# Side-chain swaps in a minibinder against replication factor A protein 3

The target is replication factor A protein 3 from Pucciniales, or possibly one domain of it. All structures and binding outcomes here come from computation, with nothing measured.

Target sequence: MDAPTPRINSSMLPNYIGRVVRISGKLISLQTEAVIESTDGGQITVIVAPNSLIGSDTFLEIIGKVESDNTIREMDTCNFGENYDLQLAQAVVEITNNPMFVSKQHPCFDLS

Starting binder: SKILNEMRDVLGPEIFERLITNPTASNIFVKDFGLPGEDLENMSPEERRKAVEEKFEELDKLQ

This is the structural model for those sequences.
Amino acid sequence: MDAPTPRINSSMLPNYIGRVVRISGKLISLQTEAVIESTDGGQITVIVAPNSLIGSDTFLEIIGKVESDNTIREMDTCNFGENYDLQLAQAVVEITNNPMFVSKQHPCFDLS
Amino acid sequence: SKILNEMRDVLGPEIFERLITNPTASNIFVKDFGLPGEDLENMSPEERRKAVEEKFEELDKLQ
């Protein structure tokens, strides 16, 4: 029914400012803000939400609002454990954002 | 599946095979296309590949 939240990587952030997105990555550091390495190797600063689950696992997916070309504001986090494959996560980003397949993501998709 | 074959051509056979047999990545992949993925994590790699193929055959029918 609804369009899915876009799954993107760090290089795409400038195109999504103000939008809610999904970004998978590897936790690099966690202080006042978190830094993750995105599936394309770029670093993203995460403005951490209250009671965030960031820090539990090395690999995670952030659902968040893009605040700038290098920063997202966390809304939710899904932890993937220690053995997630970022190369495969990048493949998903490439497929789901490829114009050949974008219209096929919701074959029953209907604005009604 | 026609759509999967096109995706294989884009990603290359090695990455594509790993994607559709990986427990977490395959789940995410099918869900991004509006397909149920919860059962994929409990399958063997071969069962998972077959299940993914069956799910995308349904998408092909809608084209």

The binder has 63 residues and four helices. On helix 1, its I3, E6, M7, V10 and L11 cover a patch around target I95 and F101, which F33 of helix 3 also reaches. Binder R18 and D32 form salt bridges with target D85 and R7, respectively, and helix 4 touches target P107 through L59.

Each round applies swaps to the template, the best binder so far, and is judged against it. Residues belong to the binder unless marked as the target's.

## Round 1: M7->F + R18->F + T24->M

Problem: M7 packs against target I95 and F101, and T24 against target Y84. R18 pairs with target D85, hydrogen-bonds to target Q87 and leans on target L88. What do greasier side chains do here?

Solution: Computed binding goes down sharply, and no reliable pose emerges. Phenylalanine cannot make arginine's polar bonds, a plausible cost, though any of the three swaps could contribute.

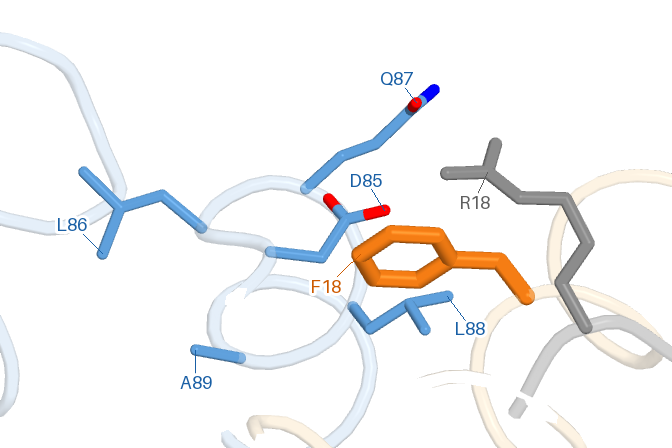
R18->F overlaid on the template's pose near target D85, Q87 and L88, with the old side chain gray, the new one orange and target residues blue. Only one of the repeated predictions is pictured each time, with dashes for its possible hydrogen bonds; the text goes by what most predictions agree on, which may be fewer bonds.

## Round 2: V10->E + L62->Y

Problem: V10 rests on target I95 and F101, while L62 grazes target C108. How does the design take an acid and an aromatic ring?

Solution: Predicted affinity is about the same, so the template stays. E10 lies against target M100 and F101, and Y62 makes no lasting contact. Glutamate's carbon stem may stand in for valine at the patch's edge.

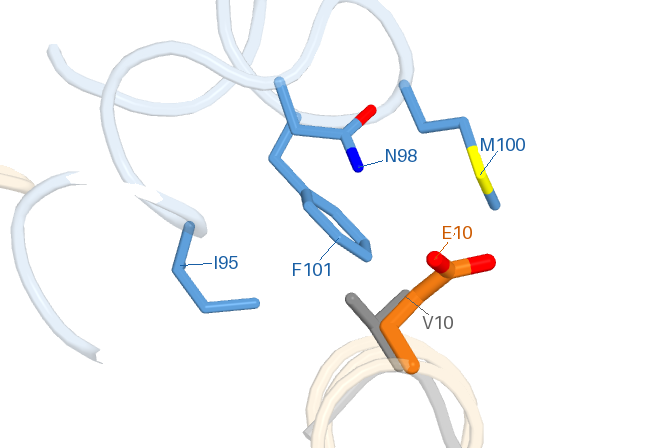
V10->E beside target I95, M100 and F101.

## Round 3: N27->Q + E53->K

Problem: Neither N27 on helix 3 nor E53 on helix 4 holds a contact with the target. Does changing them matter?

Solution: Predicted affinity is higher, and both swaps enter the template. Neither new residue engages the target, so contacts do not explain the gain. Glutamine favors helices more than asparagine does, which might steady the binder.

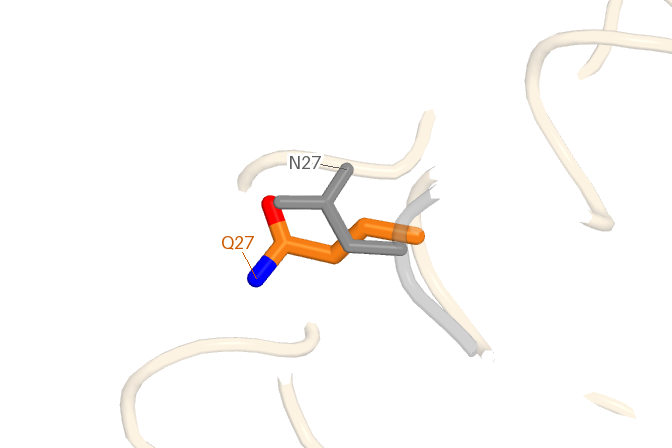
N27->Q, with no target residue near enough to draw.

## Round 4: L19->F + F33->P + L62->A

Problem: L19 brushes target L88 and V92, and L62 has no stable contact. F33 sits against target I95, T96, F101, K104 and Q105. What follows from replacing all three?

Solution: The combination is expected to hurt badly, and the model finds no convincing pose. Proline removes a well-connected ring and can distort a helix, making it the main suspect, though it is not tested alone.

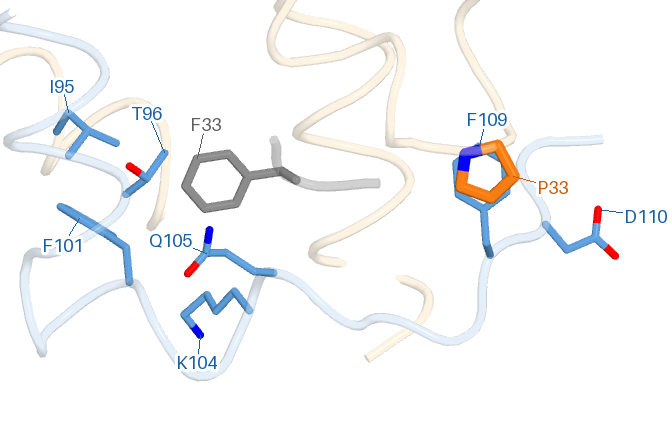
F33->P overlaid on the template's pose near target I95, T96, F101 and Q105.

## Round 5: L35->Q + L59->Y

Problem: L35 lies in a loop without steady target contact, and L59 now only skims target K104. How do more polar replacements fare?

Solution: Predicted affinity is far lower, with no dependable pose. The thin contacts offer little explanation; these leucines may support the binder's own fold.

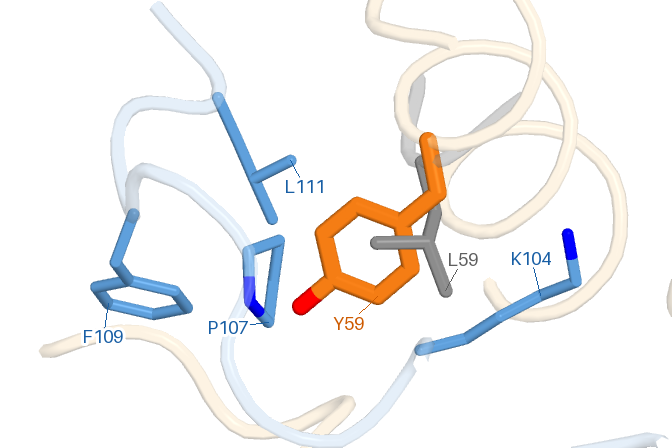
L59->Y overlaid on the template's pose near target K104, P107 and F109.

## Round 6: P36->K + L59->I

Problem: Loop residue P36 makes no regular target contact, and L59 lightly touches target K104. What happens with a lysine and an isomer of leucine?

Solution: Computed binding goes down steeply, and the binder's placement becomes uncertain. Isoleucine branches nearer the backbone and may fit helix 4 poorly, but the loop swap could also be responsible.

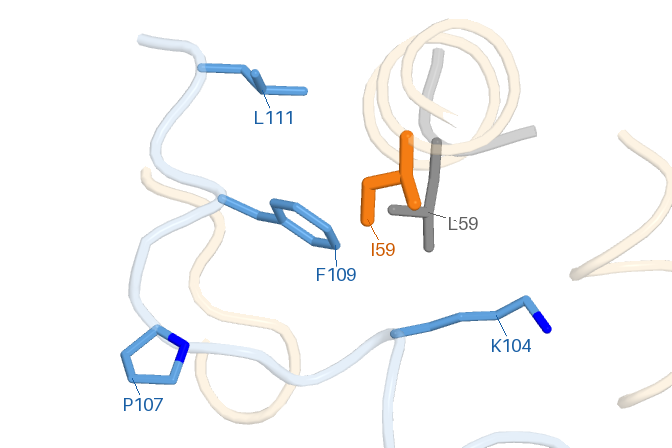
L59->I near target K104, P107 and F109.

## Round 7: I28->A + P36->E + K55->A

Problem: I28 packs against target R7 and Y84, whereas P36 and K55 have no steady partners on the target. What comes of two alanines and an acid?

Solution: Computed binding holds level, and the template is kept. A28 only grazes target R7 and V92, while E36 and A55 stay unengaged. L19 gains packing on target A91 and V92, and T24 on target F80, perhaps offsetting the lost bulk.

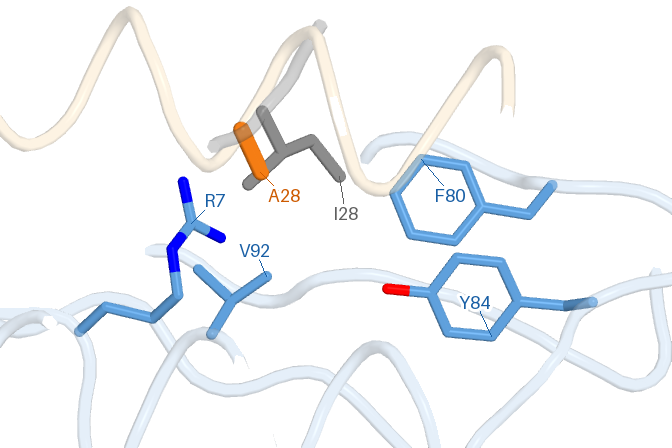
I28->A among target R7, F80, Y84 and V92.

## Round 8: E6->M + M7->L + G34->I

Problem: E6 touches target F101, M7 touches target I95 and F101, and G34 just reaches target Q105. How does this hydrophobic trio compare?

Solution: It is expected to reduce affinity greatly, and no trustworthy pose results. Glycine just past a helix often adopts a backbone shape that isoleucine resists, though the helix 1 swaps may matter too.

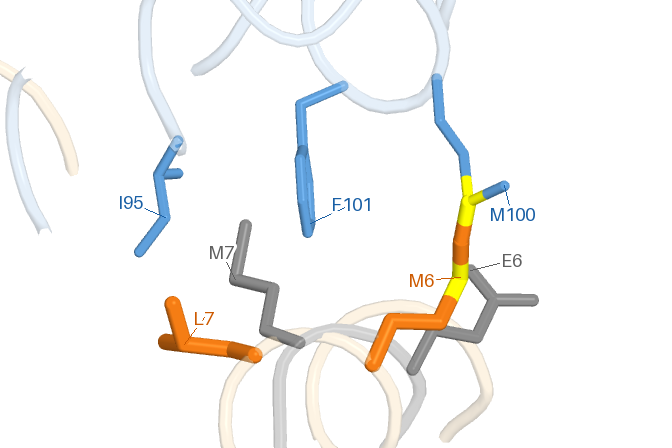
M7->L and E6->M beside target I95, M100 and F101.

## Round 9: I15->L + F33->K

Problem: I15 rests on target Q87, and F33 lies among target I95, T96, F101, K104 and Q105. What is the effect of leucine and lysine?

Solution: Predicted affinity is much lower. The pose shifts, leaving K33 with only a faint touch on target V102. L15 reaches target Q87, L88 and A91, but I3, E6 and V10 each lose a contact. A charged chain probably cannot replace the ring on this largely nonpolar patch.

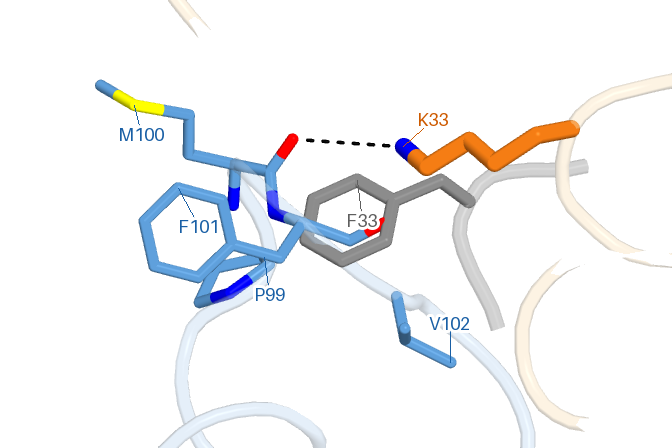
F33->K near target M100, F101 and V102, with the old binder overlaid on the new pose.

## Round 10: F33->M + L35->I

Problem: F33 spans target I95, T96, F101, K104 and Q105, while L35 has no consistent target contact. What if both change but stay hydrophobic?

Solution: Computed binding goes down a long way. M33 merely brushes target C108 and L111, I35 remains unengaged, and D32 loses its packing on target T96. Position 33 seems to need the ring's shape as well as its greasiness, although L35->I clouds that inference.

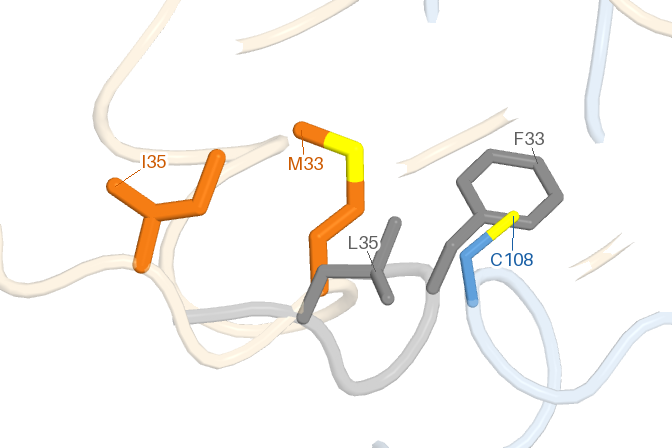
F33->M and L35->I with target C108, the old binder overlaid on the new pose.

## Round 11: D32->W + L62->I

Problem: D32 forms a salt bridge with target R7, packs on target T96 and makes a backbone hydrogen bond to target Q105. L62 lacks a steady contact. Which way does the prediction move, if at all?

Solution: The pair is expected to hurt severely, and no credible pose is found. The likeliest cause is tryptophan, which removes the charge pairing and adds considerable bulk.

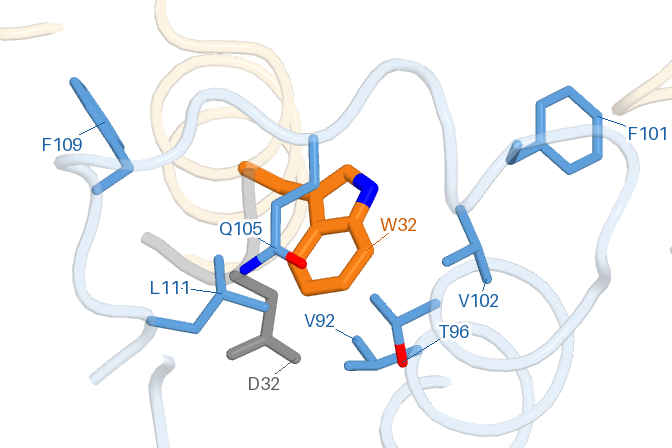
D32->W near target V92, T96, F101 and Q105.

## Round 12: I15->K + I28->A + K55->A

Problem: I15 contacts target Q87, I28 contacts target R7 and Y84, and K55 has no lasting target partner. How do the two alanines fare alongside a lysine?

Solution: Computed binding goes up, and all three swaps join the template. K15 packs on target A91, A28 skims target R7 and V92, and A55 stays unengaged. L19 gains target A91 and V92, and F29 gains target I95. Meanwhile L11 loses target A91, F33 loses target I95, and R18 loses its hydrogen bond to target Q87.

The same alanines were neutral in round 7, which points toward K15, but that round also carried P36->E, so the credit is uncertain.

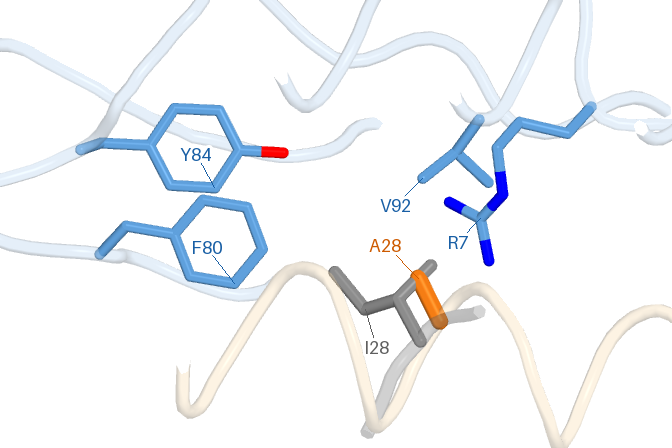
I28->A with target R7, F80, Y84 and V92.

## Round 13: E6->I + F29->H

Problem: E6 lies against target F101, and F29 against target I95. What do a branched hydrocarbon and a polar ring bring?

Solution: Predicted affinity is far lower, and the pose is unresolved. Histidine may be too polar beside target I95, and losing the acid at position 6 may add to the cost.

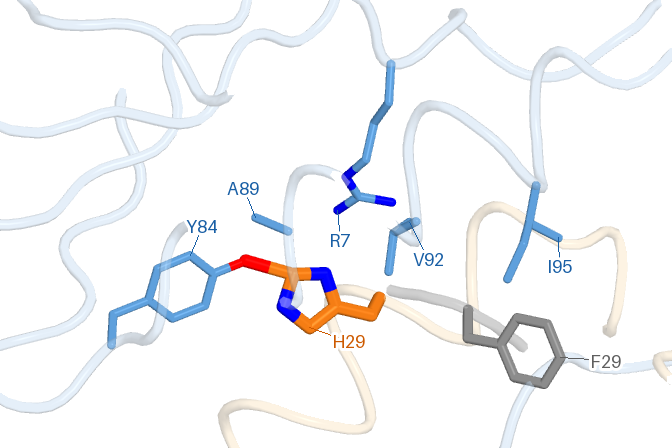
F29->H near target Y84, V92 and I95.

## Round 14: A28->I + F29->I + L59->V

Problem: A28 lightly touches target R7 and V92, F29 packs on target I95, and L59 now rests on target H106. How do three side chains that branch near the backbone perform?

Solution: They are expected to reduce affinity substantially. I28 packs on target F80 and V92, I29 keeps target I95, and V59 just reaches target K104. New contacts appear, including a salt bridge from E6 to target K104, but L19 loses target A91 and V92, and F33 loses target T96. Such branching may strain the helices and disturb neighboring packing.

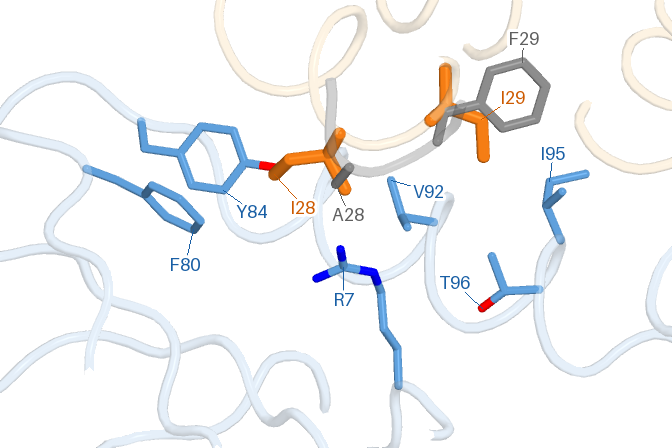
A28->I and F29->I near target F80, V92, I95 and T96.

## Round 15: F29->L + V30->L

Problem: F29 sits on target I95, and its neighbor V30 has no steady target contact. What do two leucines do to helix 3?

Solution: They are expected to enhance affinity, and both are carried into the template. L29 only brushes target V92 and I95, and L30 holds no contact. The gains appear on helix 1: I3 packs on target F101, while E6 packs on target M100 and pairs with target K104. Leucine, nonpolar and more helix-friendly than histidine, isoleucine or valine, may let the binder settle better, though neither swap is isolated.

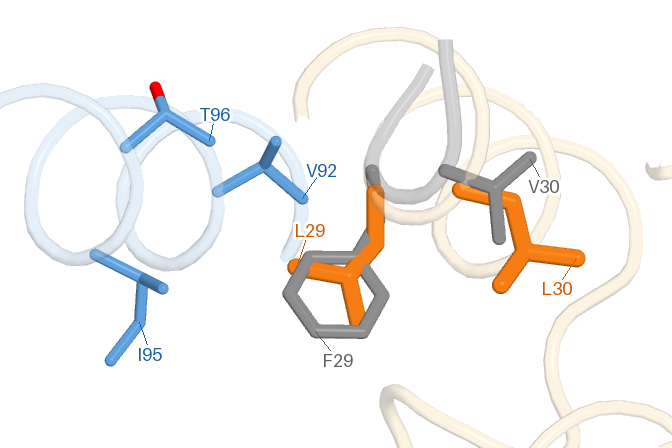
F29->L and V30->L near target V92, I95 and T96.

## Round 16: L11->Y + L59->M

Problem: L11 packs against target I95, and L59 against target P107. What results from tyrosine and methionine in their places?

Solution: Computed binding goes down heavily. Y11 touches target A91, I95 and F101 and hydrogen-bonds to target E94, while M59 only grazes target K104. E6, V10 and L19 each lose a contact. The ring may wedge its neighbors away, or the fold may miss L59: one residue's extra contacts need not improve the whole interface.

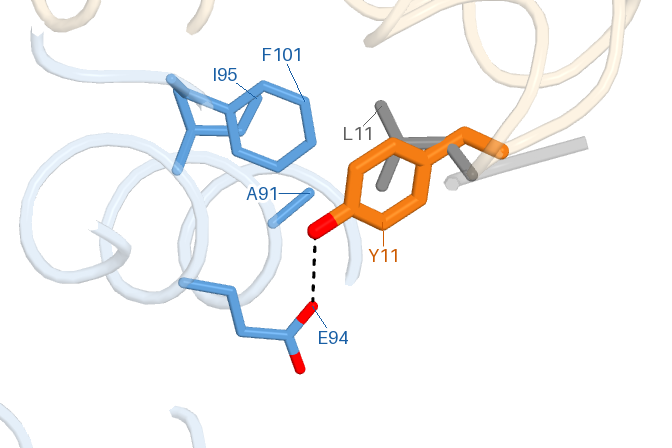
L11->Y among target A91, E94, I95 and F101.

## Round 17: E6->L + F33->S

Problem: E6 packs on target M100 and F101 and pairs with target K104. F33 now covers target I95, T96, F101 and Q105. What happens as one becomes nonpolar and the other polar?

Solution: Predicted affinity is markedly lower. L6 keeps the packing but cannot form the salt bridge, and S33 hardly reaches target T96. L11 gains target A91, but V10 and L19 lose contacts. Serine probably leaves the ring's space unfilled.

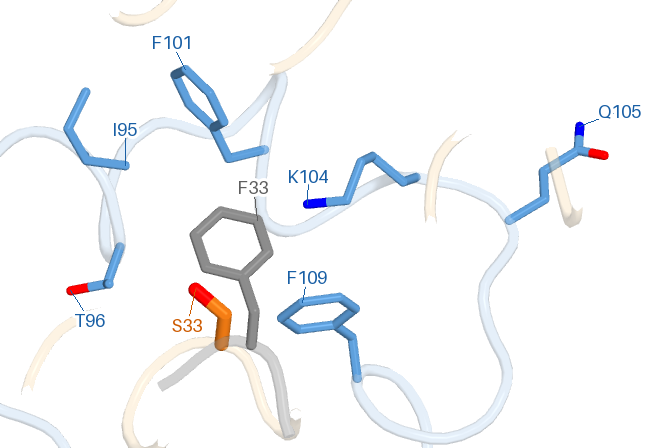
F33->S near target I95, T96, F101 and Q105.

## Round 18: K31->E + P36->E

Problem: K31 sits close to the like-charged target R22, and P36 has no steady target contact. What do two glutamates change?

Solution: Predicted affinity is essentially unchanged, so the template stands. E31 forms a salt bridge with target R7, and E36 stays unengaged. An exposed salt bridge may add little, since water competes for both charges.

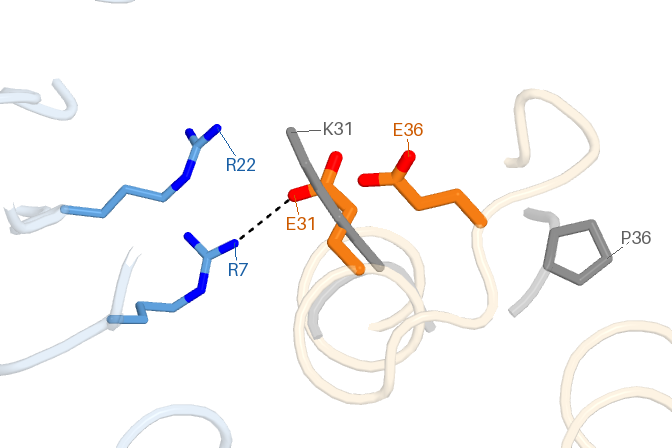
K31->E and P36->E with target R7 and R22.

## The resulting design

The best design comes from round 15 and carries I15->K + N27->Q + I28->A + F29->L + V30->L + E53->K + K55->A. Its predicted affinity is far higher than the starting binder's, and its interface is modelled with confidence.

Final binder: SKILNEMRDVLGPEKFERLITNPTASQALLKDFGLPGEDLENMSPEERRKAVKEAFEELDKLQ

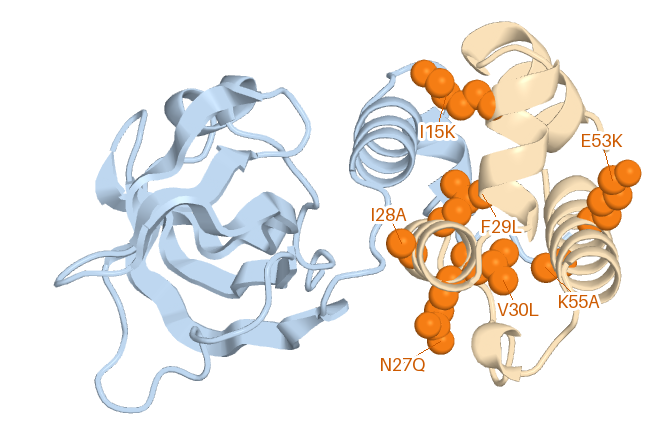
The whole final complex, with the target pale blue, the binder pale orange and side chains that differ from the start as orange spheres.

## What this target wants

The predictions favor nonpolar cover for target I95 and F101, supplied by I3, M7, V10, L11 and especially F33. L19 and A25 extend that cover over target L88, A91 and V92. Around it, they favor complementary charges: R18 for target D85, D32 for target R7, and E6 for target K104.

On helix 3, the favored design has alanine at 28 and leucines at 29 and 30. None packs firmly on the target, so their role may be to seat other residues.

The predictions argue against replacing F33, putting hydrophobic residues at 6, 18 or 32, or adding bulk at 11 or 34. Every variant that changes L35 or L59 also fares much worse, despite their modest interface roles. Because swaps always come in groups, each of these preferences remains an inference.